Q: The target is a cyclophilin-like domain-containing protein from Erysipelotrichaceae: MLLCGCAGTQNEMAEKGKEMKKEMELCINGEQSMVRWEENETVSGLMDMLDEEGPIDISMHLYGGFEQVGDLGRDLISSDKRITTSPGDIVLYQGNQIVVFFGSNTWEYTRLGTITDGSQQKLEADDVTISLKKRD

The starting antibody Fv, numbered sequentially along each chain, is: VH: QVQLVQSGAEVKKPGASVKVSCKAFGYTFTDYYIHWVRQAPGQGLEWVGWINAGNGYTKYAQKFQGRVTMTRDTSISTAYMELSRLRSDDTAVYYCARLSSEPGKRAMDVWGQGTMVTVSS VL: DIQMTQSPSSVSASVGDRVTIACRASQDIYNNLNWYQQRPGKAPQLLIYAASNLQSGVPSRFSGSGSGTDFTLTINSLQPEDFATYYCQQFRGYPWTFGGGTKLEIK

A: All structures and binding effects here are computed predictions, not measurements.

Q: VH Y33 rests against target F66 and S104 and hydrogen-bonds to the S104 backbone. What is the predicted net effect of VH Y33I on binding?

A: A large predicted loss, so the starting design remains the incumbent. No reliable binding pose emerges. Isoleucine has neither the ring nor the hydrogen-bonding hydroxyl, and either absence could matter.

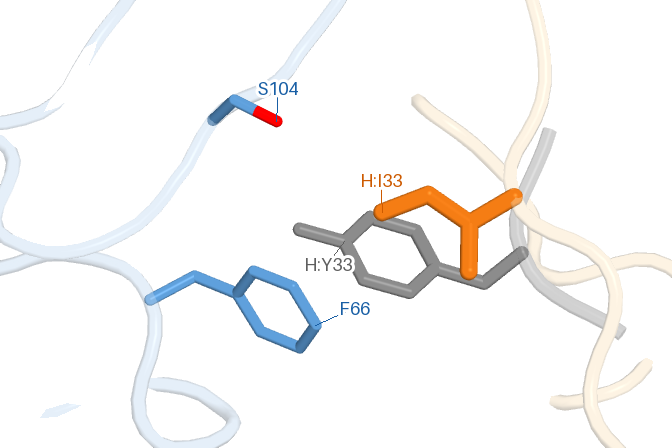
VH Y33I beside target F66 and S104, with the old side chain gray, the new one orange and target residues blue. The close-ups each come from a single predicted structure, whose polar contacts are dashed; the discussion ignores those that don't recur across predictions.

Q: VH S101 hydrogen-bonds to target N105 and T106, while VH R106 lies against target Y63, G64 and F66 and forms a salt bridge with E67. I'm deciding whether to order VH S101T + VH R106T. Is it expected to bind better or worse?

A: Much worse, and the prediction cannot place the antibody with confidence. Threonine lacks arginine's reach and charge, making VH R106T the likelier cause, though this variant cannot separate the replacements.

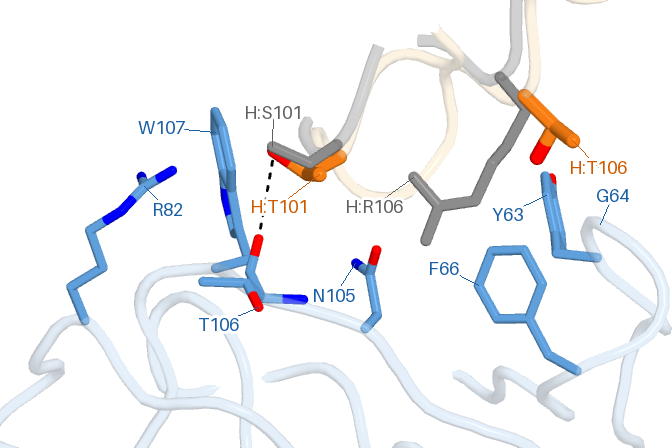
VH S101T + VH R106T with target Y63, G64, F66, N105 and T106.

Q: VH Y33F + VH S101P changes the residues bonded to target S104 and to N105 and T106. True or false: it is predicted to bind less tightly than the incumbent.

A: True, far less tightly, again without a dependable modelled pose. Phenylalanine keeps the ring but cannot bond to the target S104 backbone, while proline removes a hydroxyl and constrains its loop. Either could be responsible.

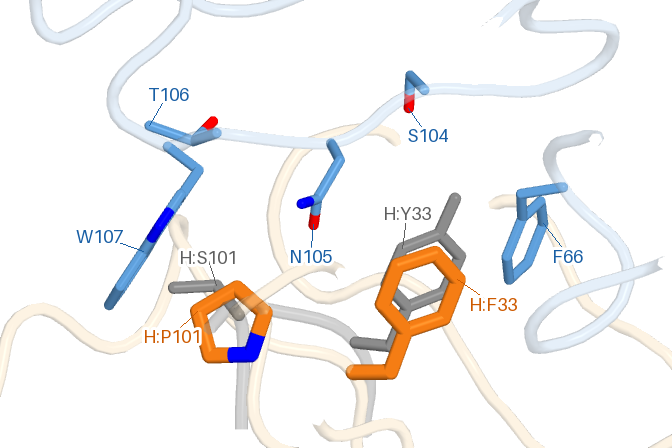
VH Y33F + VH S101P with target F66 and S104 through W107.

Q: VL N32 bonds to the target L62 backbone and touches Y63, and VL Y94 bonds to the backbone of target G64 and G65. What net effect is predicted for VL N32Q + VL Y94S?

A: A gain in predicted binding, and this variant becomes the incumbent. VL Q32 keeps the old contacts and adds a hydrogen bond to the target G64 backbone, while VL S94 makes no consistent contact. Glutamine's extra length plausibly brings that backbone within reach, but the credit belongs to the pair.

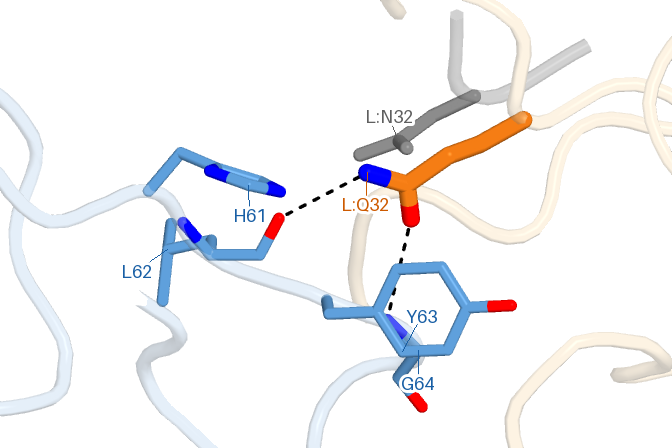
VL N32Q with target H61, L62, Y63 and G64.

Q: VH D31 forms a salt bridge with target R82 and touches T106, and VL Y30 leans on target H61. Should I expect better or worse binding from VH D31G + VL Y30F?

A: Worse; predicted binding drops. VH G31 only grazes target T106, and VL F30 hardly reaches target H61. Losing the charge pair is a likely cost, possibly compounded by the looser packing.

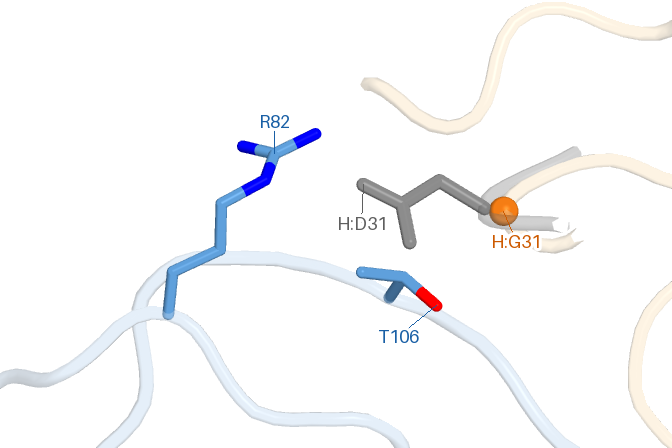
VH D31G with target R82 and T106.

Q: VH S101 still bonds to target N105 and T106, and VL R92 sits against target L62 with a salt bridge to D126. True or false: VH S101P + VL R92Y weakens predicted binding.

A: False; it is predicted to bind more tightly, and both replacements carry forward. VH P101 keeps the backbone bond to target N105 and trades the T106 bond for packing against W107. VL Y92 still covers target L62 and now hydrogen-bonds to D126. Either ring may improve the fit. Since proline is tolerated here, suspicion for the earlier loss shifts toward VH Y33F.

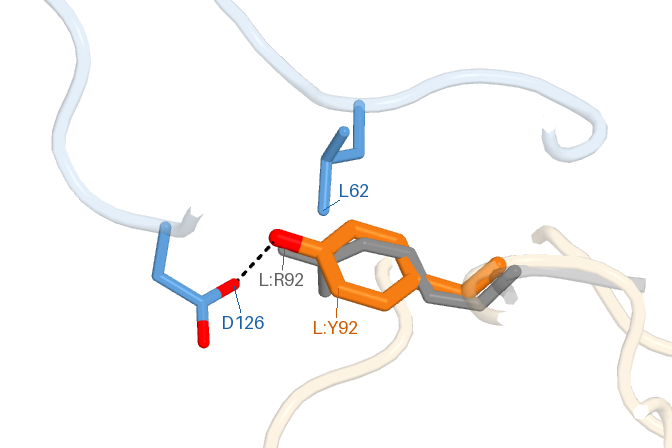
VL R92Y with target L62 and D126.

Q: VH Y57 now rests on target P87, and VL Y92 engages target L62 and D126. What is the modelled net effect of VH Y57R + VL Y92G?

A: A large loss in modelled binding. VH R57 merely brushes target P87, as VL G92 does target D126. Although VH R106 gains contact with target G64, hydrogen bonds vanish between VH P103 and target Y63, and from VL Q32 and VL F91 to target G64. One or both tyrosines may therefore help seat the wider interface.

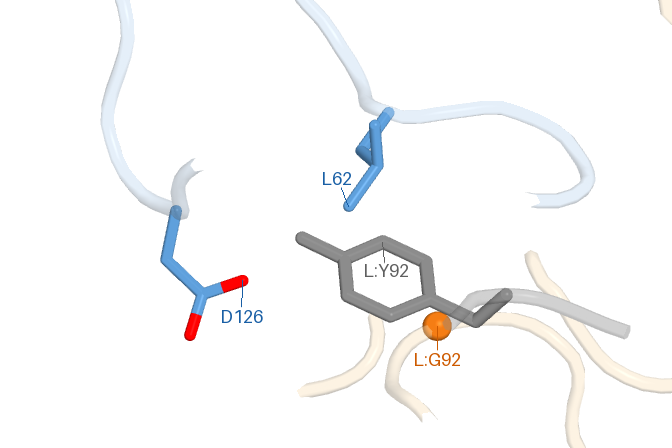
VL Y92G with target L62 and D126.

Q: VH G104 only skims target Y63 and Y93. If I order VH G104V, should I expect better or worse binding?

A: Neither; predicted binding is about the same, and the incumbent stays. Valine skims the same residues, while VH R106 gains contact with target G64 and VH P103 loses target Y109. The added bulk apparently finds little to grip.

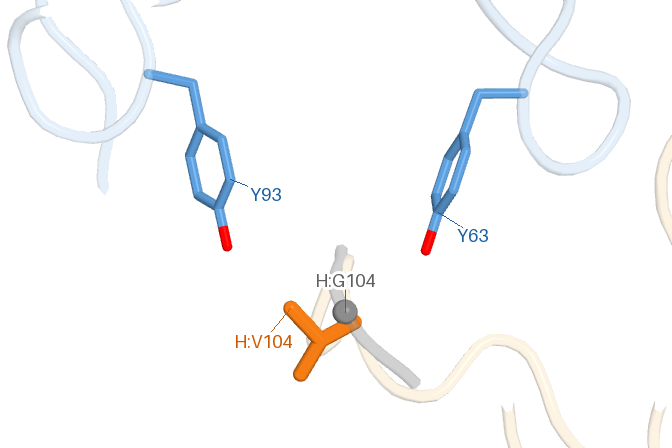
VH G104V with target Y63 and Y93.

Q: VH Y33 still lies against target F66 and S104 and bonds to the S104 backbone. True or false: VH Y33N is predicted to bind less tightly.

A: False; predicted binding improves, giving a new incumbent. Asparagine gives up the ring's packing but keeps the bond to the target backbone. VH W50 now settles against target G103 and S104, and VH N52 against S104, although VH P103 loses target Y109. A small polar residue probably preserves the bond while letting its neighbours approach. Neither isoleucine nor phenylalanine can supply that bond.

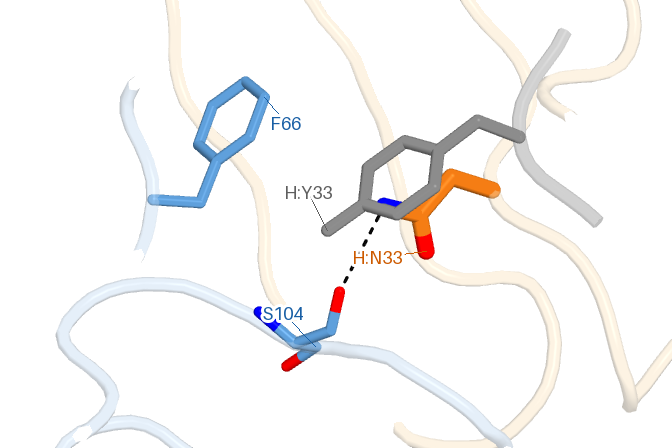
VH Y33N with target F66 and S104.

Q: VH Y57 covers target S86 and P87, and VH P101 meets target W107 and bonds through its backbone to N105. What net change is predicted for VH Y57F + VH P101Y?

A: A large drop in predicted binding. Yet VH F57 keeps its packing, and VH Y101 retains proline's contacts while touching target T106 and hydrogen-bonding to R82. VH D31 and VH K105 also gain backbone bonds to target T106 and Y63, respectively. The contacts do not explain the loss.

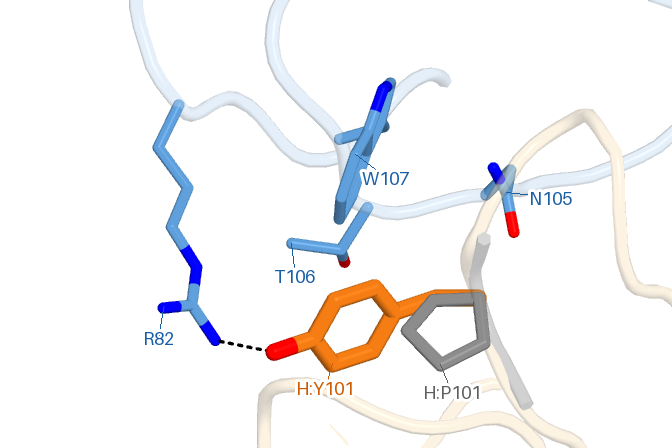
VH P101Y with target R82, N105, T106 and W107.

Q: VH P101Y + VL Y30V replaces that same proline, along with a tyrosine now only grazing target H61. Is the prediction better or worse?

A: Much worse for predicted binding. The same extra contacts appear with VH Y101, and VL V30 has no lasting contact. Both losing variants share VH P101Y, which suggests that proline's compactness or rigidity matters, though neither isolates it.

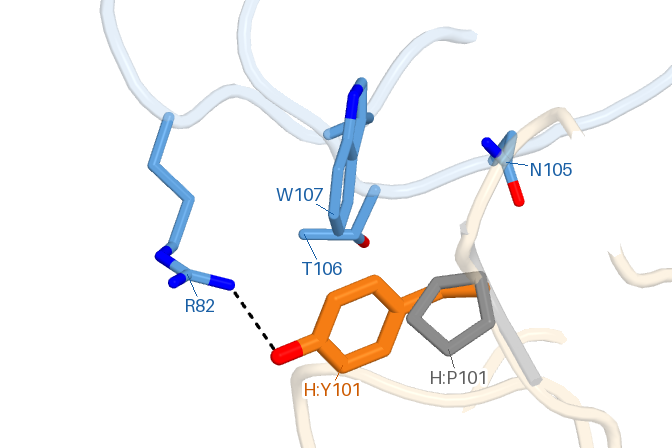
VH P101Y beside target R82 and N105 through W107.

Q: VH P103 nestles against target Y93 and W107 and bonds through its backbone to target Y63, which VH K105 just brushes. True or false: VH P103I + VH K105M lowers predicted affinity.

A: True, it is predicted to bind less tightly. Both positions keep their contacts, so these offer no explanation. Lost loop rigidity or the missing charge might be involved.

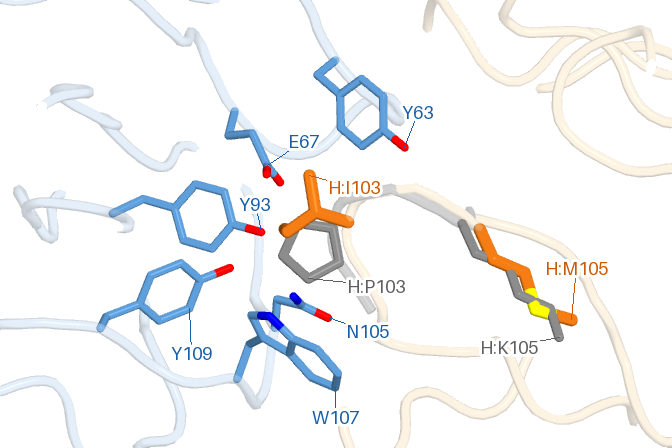
VH P103I + VH K105M with target Y63, E67, Y93 and W107.

Q: VH N33 bonds to the target S104 backbone, and VH E102 lies along target W107. What is the predicted net effect of VH N33Y + VH E102I?

A: A large loss in predicted binding. VH I102 still meets target W107. VH Y33 regains its old packing, and both it and VH N52 hydrogen-bond to target S104. However, VH W50 loses its packing against target G103 and S104, as does VH N52 against S104. That fits tyrosine holding its neighbours away, although removing glutamate may contribute too.

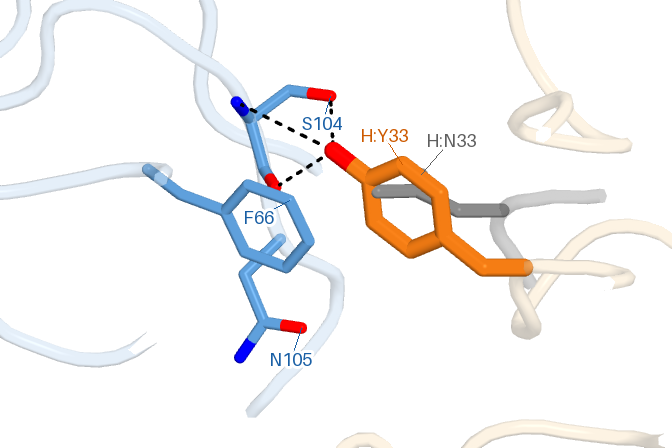
VH N33Y with target F66, S104 and N105.

Q: VL Q32 bonds to the backbone of target L62 and G64 and touches Y63. Would VL Q32V be expected to bind better or worse?

A: Far worse, by prediction. Valine still touches target Y63 but loses the hydrogen bonds. VL F91 also loses its packing against Y63, while VL W96 gains contact with target G65. This stretch of backbone seems to need a polar partner with sufficient reach.

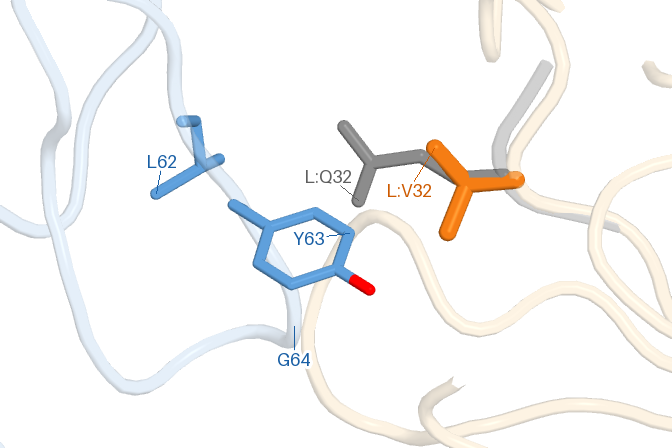
VL Q32V with target L62, Y63 and G64.

Q: Which design comes out best overall?

A: The incumbent carrying VH Y33N + VH S101P + VL N32Q + VL R92Y + VL Y94S. It is predicted to bind far better than the start, with a confidently modelled interface.

Its sequence is: VH: QVQLVQSGAEVKKPGASVKVSCKAFGYTFTDYNIHWVRQAPGQGLEWVGWINAGNGYTKYAQKFQGRVTMTRDTSISTAYMELSRLRSDDTAVYYCARLSPEPGKRAMDVWGQGTMVTVSS VL: DIQMTQSPSSVSASVGDRVTIACRASQDIYNQLNWYQQRPGKAPQLLIYAASNLQSGVPSRFSGSGSGTDFTLTINSLQPEDFATYYCQQFYGSPWTFGGGTKLEIK

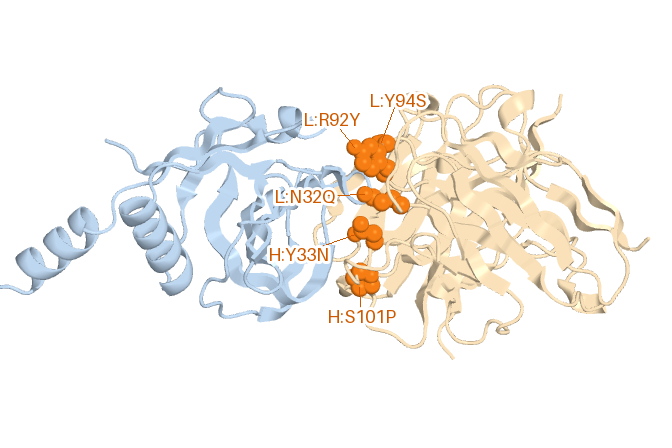
The whole final complex, with the target pale blue, the binder pale orange and side chains that differ from the start as orange spheres.

Q: What does this target want from a binder?

A: The predictions favor polar side chains sized to reach its backbone: asparagine at VH 33 for target S104, leaving room for VH W50, and glutamine at VL 32 for target L62 and G64. Single replacements support both choices.

On the less direct evidence of paired replacements, they favor prolines at VH 101 and VH 103 against target W107, tyrosine at VL 92 by target L62 and D126, and tyrosine at VH 57 over target P87. They also favor keeping the salt bridges from VH D31 to target R82 and from VH R106 to target E67.

They argue against nonpolar residues at VH 33 or VL 32, and probably against tyrosine at VH 101 or glycine at VH 31 or VL 92. Extra contacts alone do not ensure better predicted binding.